The starting design is a nanobody directed at an AraC family transcriptional regulator from Pseudomonas cavernicola. All structures and outcomes here are computed, not measured.

Target: MAQGGSSYVEVLDRARFAISRMLLKETELSIKLIAELIGYSDAASFNRAFRRWTASTPQGWRLERQLRA

Starting design, numbered sequentially: QVQLVESGGGLVQPGGSLRLSCAASGSDFSSSFMGWYRQAPGKQRELVAHISDTGFIDYADSVKGRFTISRDNAKNTVYLQMNSLKPEDTAVYYCNERKFDDDDDGGPPDPGSNSWGQGTQVTVSS

Here is the predicted structure of the unmutated complex.
């Protein structure tokens, strides 16, 4: 079935959101490397997307999770 | 300007449920990031749940599976359904509204870019 371009982008964004949170929580990979692994051209692009998803930076999000057991 | 009014807090036994509401006024609610934070005595304020303007949801690990955040843009209201409450959930719960930045080339981060409610007390005690 034909789908609008925005529905594909939404699925991709949802996947990137889920994967980035897993990598931030479960690994100590740098923000730059995580951005590359999930398909962003650079860390800045990833930071912008992550802020739109959570209103937090990837680093800030990670630190908050590390403070909880 | 922006006003956030929390309600629904109270005293509940362990295992109980509460539903918090936060009504927003004076803001463009549909484009806002909404969240719930909590602060227990002697501790720093911590994120509980967050929902973006486009429906991206994130929970603190300590509440995942027990709490559900939702929003009703027609009522300018964000909700927190809290189930299976535990004594460690005791805190003042704050509603937070954060403006969406249309890109990352805005000004420096500003603590004043967030709006906060006055809080509602949740006490879980047997």
């Amino acid at each position: 079935m034909a789908q609008g371009g925005s529905s594909y982008v939404e699925v991709l964004d949802r996947a990137r959101f889920a994967i980035s949170r897993m990598l931030l929580k479960e690994t100590e990979l740098s923000i730059k490397l995580i951005a590359e692994l999930i398909g962003y051209s650079d860390a800045a692009s990833f930071n912008r997307a992550f802020r739109r998803w959570t209103a937090s930076t990837p680093q800030g999000w990670r630190l908050e999770r590390q403070l909880r057991a | 300007q922006v006003q956030l009014v929390e309600s629904g807090g109270g005293l509940v036994q362990p295992g109980g449920s509460l539903r918090l509401s936060c009504a927003a006024s004076g803001s463009d609610f549909s484009s806002s990031f909404m969240g719930w934070y909590r602060q227990a005595p002697g501790k720093q304020r911590e994120l509980v749940a967050h929902i973006s303007d486009t429906g991206f949801i994130d929970y603190a690990d300590s509440v995942k599976g027990r709490f559900t955040i939702s929003r009703d843009n027609a009522k300018n209201t964000v909700y927190l359904q809290m189930n299976s409450l535990k004594p460690e959930d005791t805190a003042v719960y704050y509603c937070n509204e954060r403006k969406f930045d249309d890109d990352d080339d805005g000004g420096p981060p500003d603590p004043g870019s967030n709006s906060w409610g006055q809080g509602t007390q949740v006490t879980v005690s047997s």

The binder sits against a largely helical, arginine-rich surface. In CDR2, F56 packs against target D13, R14, F17 and W53, while D58 forms salt bridges with target R21 and R65. F33 in CDR1, with R98 and F100 in CDR3, rests around target R52 and A55. Each new design mutates the incumbent, the best design so far.

Binder F33 packs against target R52 and A55, and G55's backbone hydrogen-bonds to target R14. Would you expect F to I at position 33, with G to A at position 55, to loosen the hold?

Result: Yes, the predicted hold is much looser, and no reliable pose emerges. Losing the flat ring may matter, but the two mutations cannot be separated.

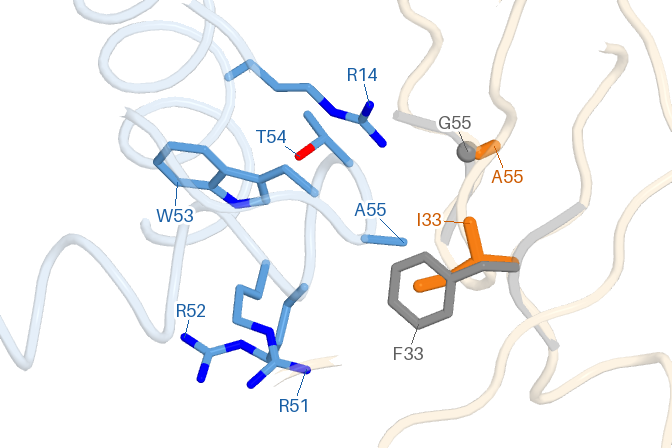
F to I at position 33 and G to A at position 55 overlaid on the earlier pose, with old side chains gray, new ones orange and target residues, including R14, R52 and A55, blue. These views use one predicted model apiece and draw its polar contacts as dashes; the description keeps to bonds found in a majority of the models.

Binder H50 packs against target T54 and hydrogen-bonds to its backbone. Does H to Q at position 50, with G to Y at position 55, beside target R14, favour predicted binding or disfavour it?

Result: The prediction favours it, and this becomes the incumbent. Both positions keep their contacts, while binder E46 gains a salt bridge to target R68 and binder D104 meets target R51. Neither mutation can be credited alone.

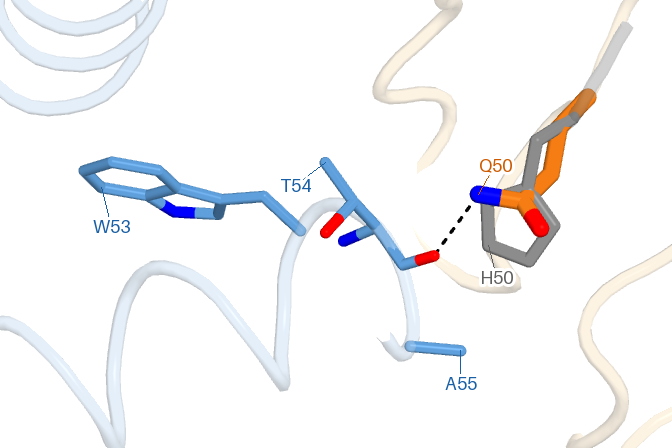
H to Q at position 50, near target W53, T54 and A55.

Binder Q50 hydrogen-bonds to target T54, and F56 lies against target D13, R14, F17 and W53. Would one anticipate weaker predicted binding from Q to L at position 50 with F to T at position 56?

Result: Yes, far weaker binding is predicted, with no dependable pose. Leucine's side chain cannot hydrogen-bond and threonine covers less surface than a ring, so either could be responsible.

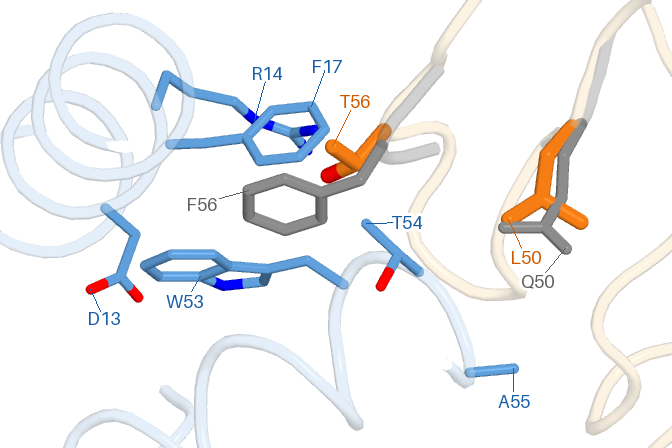
Q to L at position 50 and F to T at position 56 overlaid on the earlier pose, near target F17, W53 and T54.

Binder S52 only grazes target R52 and W53. Is the design with S to G at position 52 predicted to bind more tightly?

Result: No, predicted binding is much weaker and the pose uncertain. Such light contacts do not explain this; serine may support CDR2's shape.

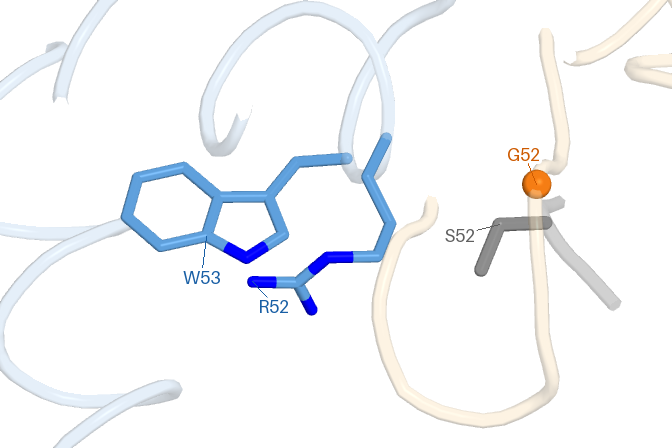
S to G at position 52, near target R52 and W53.

Binder R98 packs against target A55 and hydrogen-bonds to its backbone. Would you expect R to Y at position 98 to loosen the hold?

Result: No, the modelled hold tightens greatly, giving a new incumbent. Y98 keeps the packing without the hydrogen bond, binder F33 gains target W53, and binder D104 stops packing against target R51. A neutral ring plausibly suits this positively charged surface better than arginine.

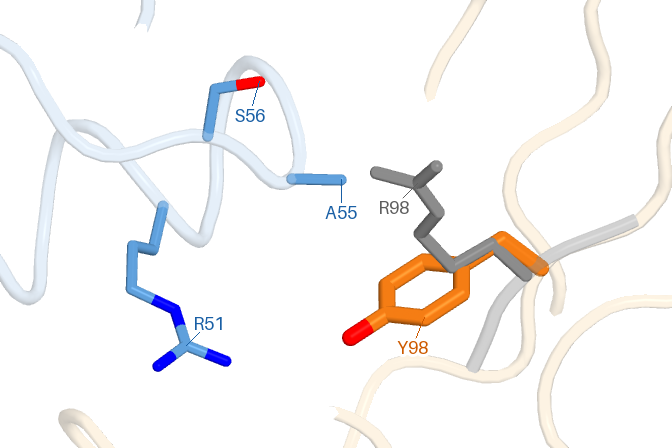
R to Y at position 98, near target R51, A55 and S56.

Does S to L at position 52, where the binder brushes target R52 and W53, favour predicted binding?

Result: It strongly disfavours predicted binding, leaving no trustworthy pose. With glycine also faring badly, the site may need serine's size or hydroxyl.

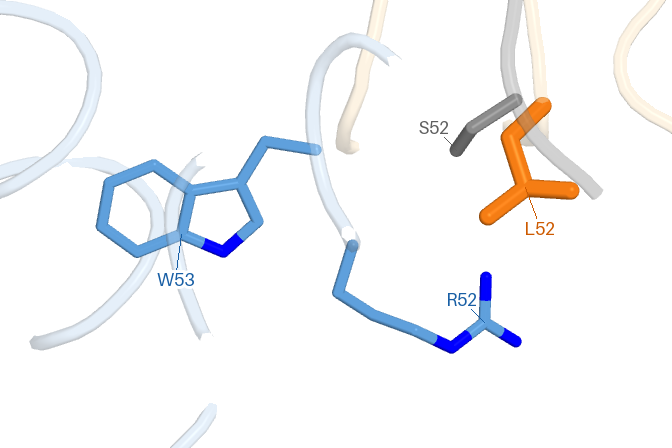
S to L at position 52 overlaid on the earlier pose, near target R52 and W53.

Binder F33 now covers target R52 through A55, while D58 pairs with target R21 and R65 and contacts W61. Would one anticipate weaker modelled binding from F to R at position 33 with D to F at position 58?

Result: Yes, much weaker binding is predicted, and the pose is unresolved. Adding positive charge and removing salt bridges could both hurt.

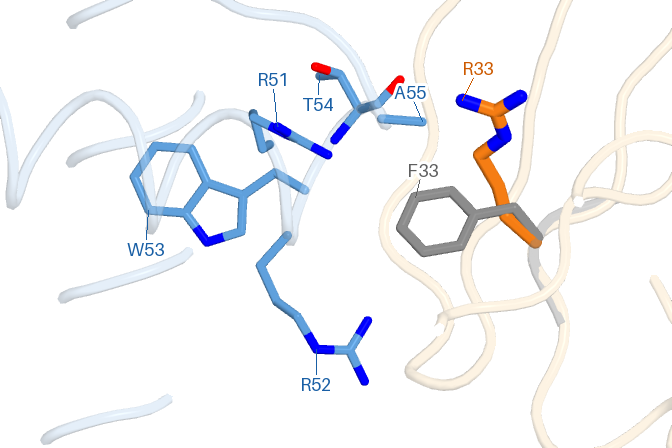
F to R at position 33 overlaid on the earlier pose, near target R52 through A55.

Binder D102 forms a salt bridge with target R52. Is the design with D to T at position 102 predicted to bind more tightly?

Result: No, computed binding is weaker. T102 makes no lasting contact, and binder D104 loses its backbone hydrogen bond to target R51. The charge pair probably steadies CDR3.

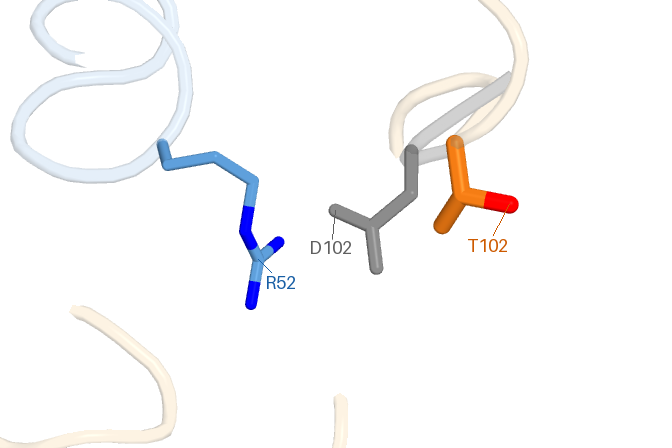
D to T at position 102, near target R52.

Binder Y55 hydrogen-bonds to target R14 through its backbone. Would you expect Y to G at position 55 to loosen the hold?

Result: Yes, the predicted hold loosens, although that bond survives and binder D104 packs against target R51 again. This isolates a benefit of tyrosine that the contacts do not explain; it may restrain the loop more than glycine does.

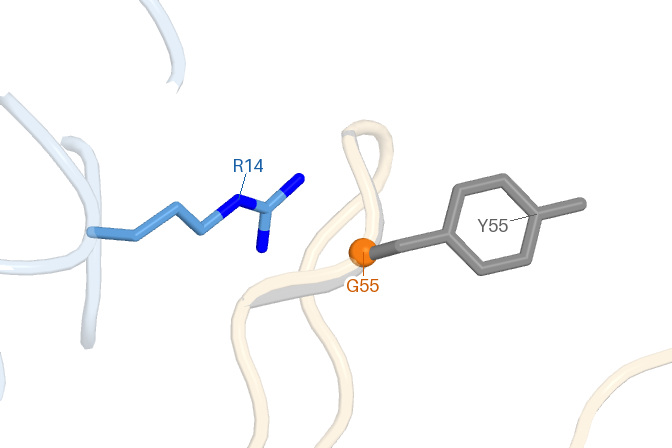
Y to G at position 55, near target R14.

Binder F33 covers target R52 through A55, and I57 skims target F17 and R21. Does F to Y at position 33, with I to V at position 57, favour modelled binding?

Result: The prediction strongly disfavours it. Y33 hydrogen-bonds to target R52's backbone but stops packing against W53 and T54. V57's backbone bonds to target R21, while binder F100 loses its packing on target R52 and binder D104 its bond to target R51. The new hydrogen bonds seem not to repay these losses.

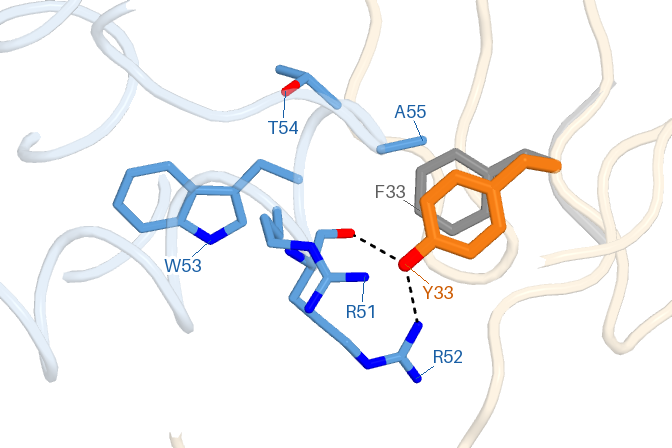
F to Y at position 33, near target R52 through A55.

Would one anticipate weaker computed binding from F to G at position 33, over target R52 through A55, with D to R at position 58, opposite target R21 and R65?

Result: Yes, far weaker binding is predicted, with no settled pose. Glycine removes the packing ring and arginine would face like charges; their shares are unknown.

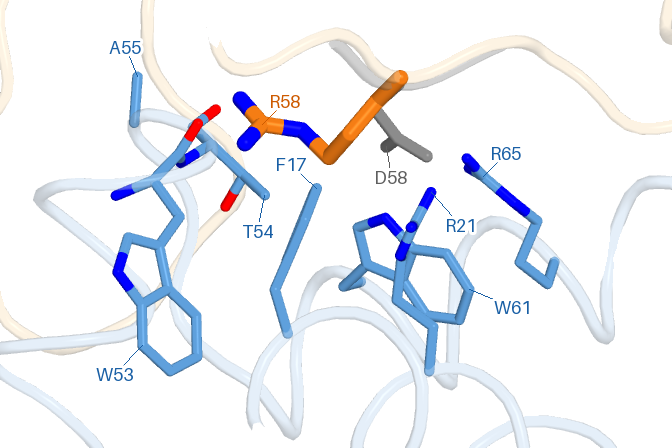
D to R at position 58 overlaid on the earlier pose, near target R21, W61 and R65.

Binder I57 lightly contacts target F17 and R21, as D105 does target R51. Is the design with I to T at position 57 and D to L at position 105 predicted to bind more tightly?

Result: No, modelled binding is much weaker. T57's backbone bonds to target R21, and L105 has no stable contact. Lost hydrophobic bulk or lost negative charge might be responsible.

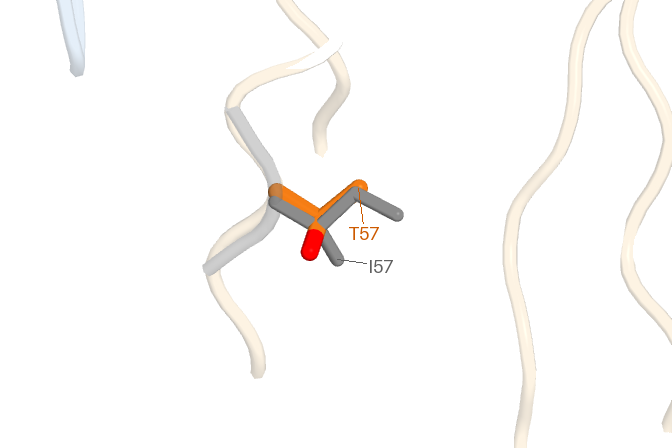
I to T at position 57, with no target residue close enough to draw.

Would you expect F to D at position 33, where the binder packs against target R52 through A55, to loosen the hold?

Result: Yes, the predicted hold loosens sharply, with no credible pose. This single mutation suggests that the site needs nonpolar packing, even with a target arginine nearby.

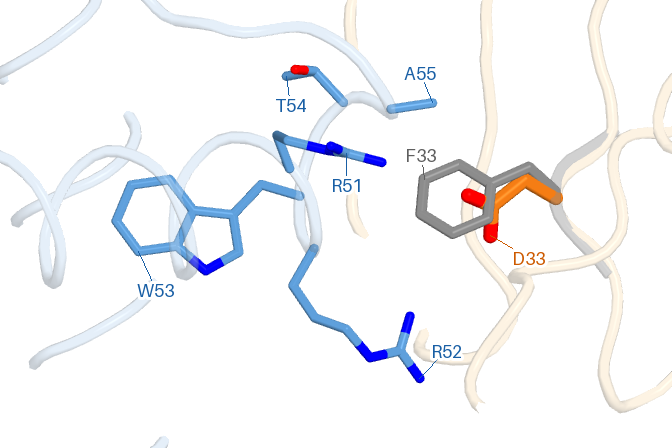
F to D at position 33 overlaid on the earlier pose, near target R52 through A55.

Binder T54's backbone bonds to target R14, and D102 pairs with target R52. Does T to I at position 54, with D to S at position 102, favour computed binding?

Result: It heavily disfavours computed binding, and the pose is doubtful. Losing the salt bridge probably contributes, though isoleucine may add harm.

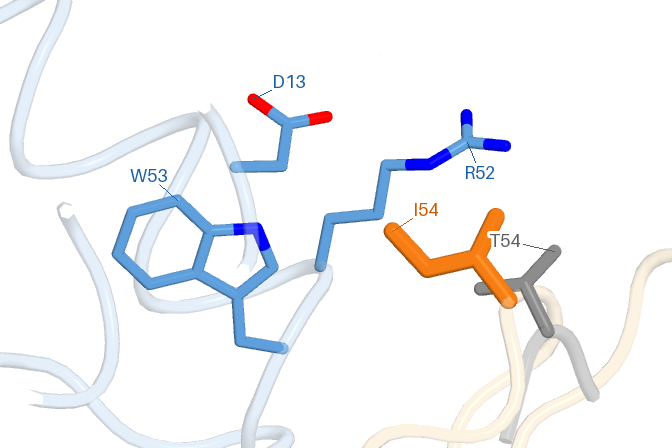
T to I at position 54, near target D13, R52 and W53.

Binder Y59's backbone bonds to target R65, and Y98 packs against target A55. Would one anticipate weaker predicted binding from Y to K at position 59 with Y to V at position 98?

Result: Yes, much weaker binding is predicted. K59 loses steady contact, V98 hardly reaches target A55, and binder D104 loses its bond to target R51. Binder R45 and P109 gain target R68 and A55, respectively, apparently without compensating.

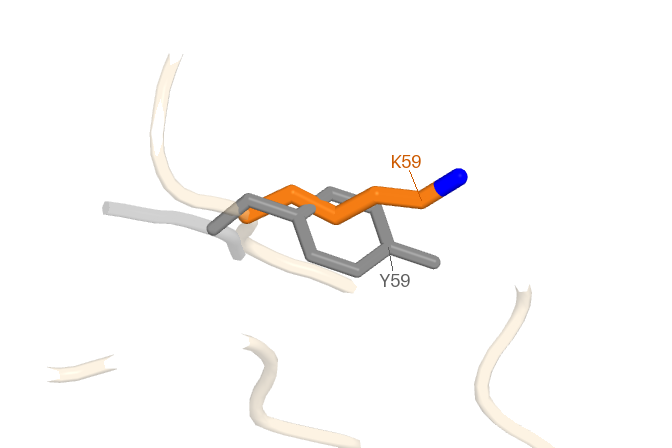
Y to K at position 59, with no target residue close enough to draw.

Binder D102 makes a salt bridge to target R52. Is the design with D to F at position 102 expected to bind more tightly?

Result: No, predicted binding is far weaker, with no convincing pose. Like threonine, phenylalanine lacks the charge, and its bulk may worsen the fit.

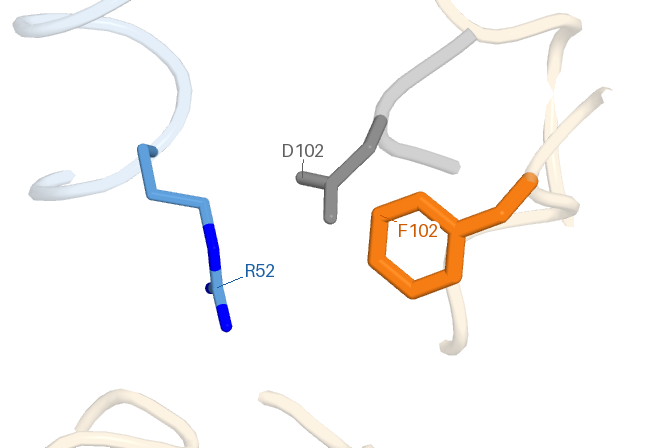
D to F at position 102 overlaid on the earlier pose, near target R52.

Binder Q50 hydrogen-bonds to target T54, and the binder's own T54 to target R14. Would you expect Q to H at position 50, with T to N at position 54, to loosen the hold?

Result: Yes, the modelled hold loosens greatly. Both hydrogen bonds persist and H50 adds target A55, but binder F33 loses target W53, T54 and A55. Either mutation may have displaced that ring.

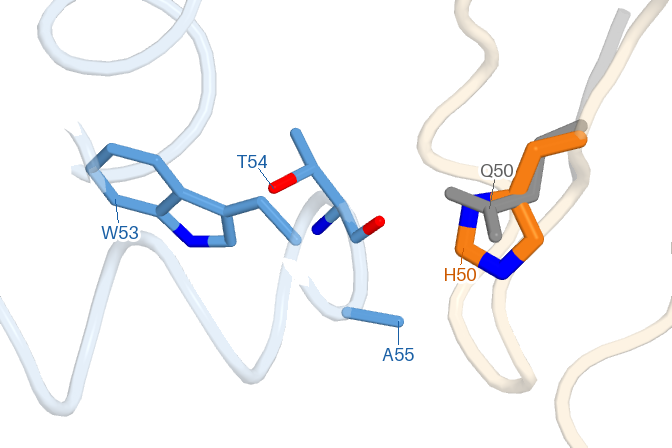
Q to H at position 50, near target W53, T54 and A55.

Binder D105 only brushes target R51. Does D to R at position 105 favour predicted binding?

Result: It strongly disfavours predicted binding. Contact stays marginal, so the likely cause is charge reversal near the target's arginines.

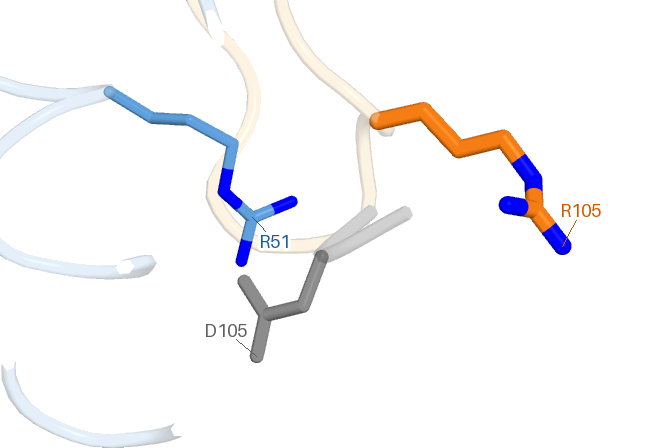
D to R at position 105 near target R51, with the old binder overlaid on the new pose.

The best design carries H to Q at position 50, G to Y at position 55 and R to Y at position 98. It is predicted to bind far better than the start, with moderate confidence in its interface.

Final design: QVQLVESGGGLVQPGGSLRLSCAASGSDFSSSFMGWYRQAPGKQRELVAQISDTYFIDYADSVKGRFTISRDNAKNTVYLQMNSLKPEDTAVYYCNEYKFDDDDDGGPPDPGSNSWGQGTQVTVSS

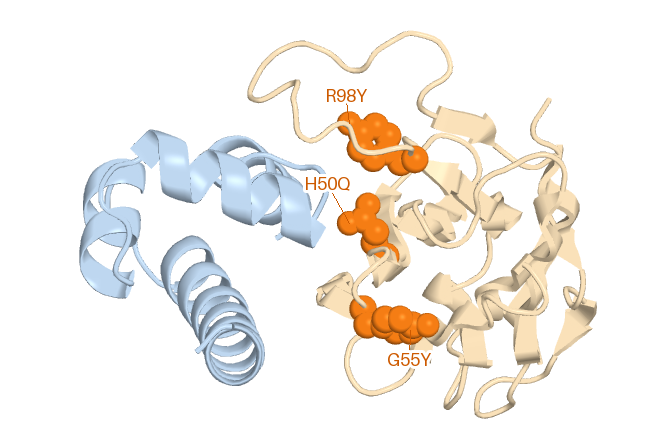
The final complex, target pale blue and binder pale orange, with side chains that differ from the start as orange spheres.

The predictions favour a binder with aromatic packing and acidic partners for this target's basic residues. They support phenylalanine at 33 over target R52 through A55, tyrosine at 98 against target A55, tyrosine at 55, serine at 52, and aspartate at 102 and 105 near target R52 and R51.

Binder F56 against target F17 and W53, D58 between target R21 and R65, and the hydrogen bonds of binder Q50, T54 and Y59 also carry the modelled interface, though these positions were only mutated in pairs. Binder E46, D53 and D61 add salt bridges to target R68, R52 and K25.

The predictions argue against adding positive charge, removing those aspartates, trading ring packing for a hydrogen bond, or assuming that a lightly touching residue is free to change.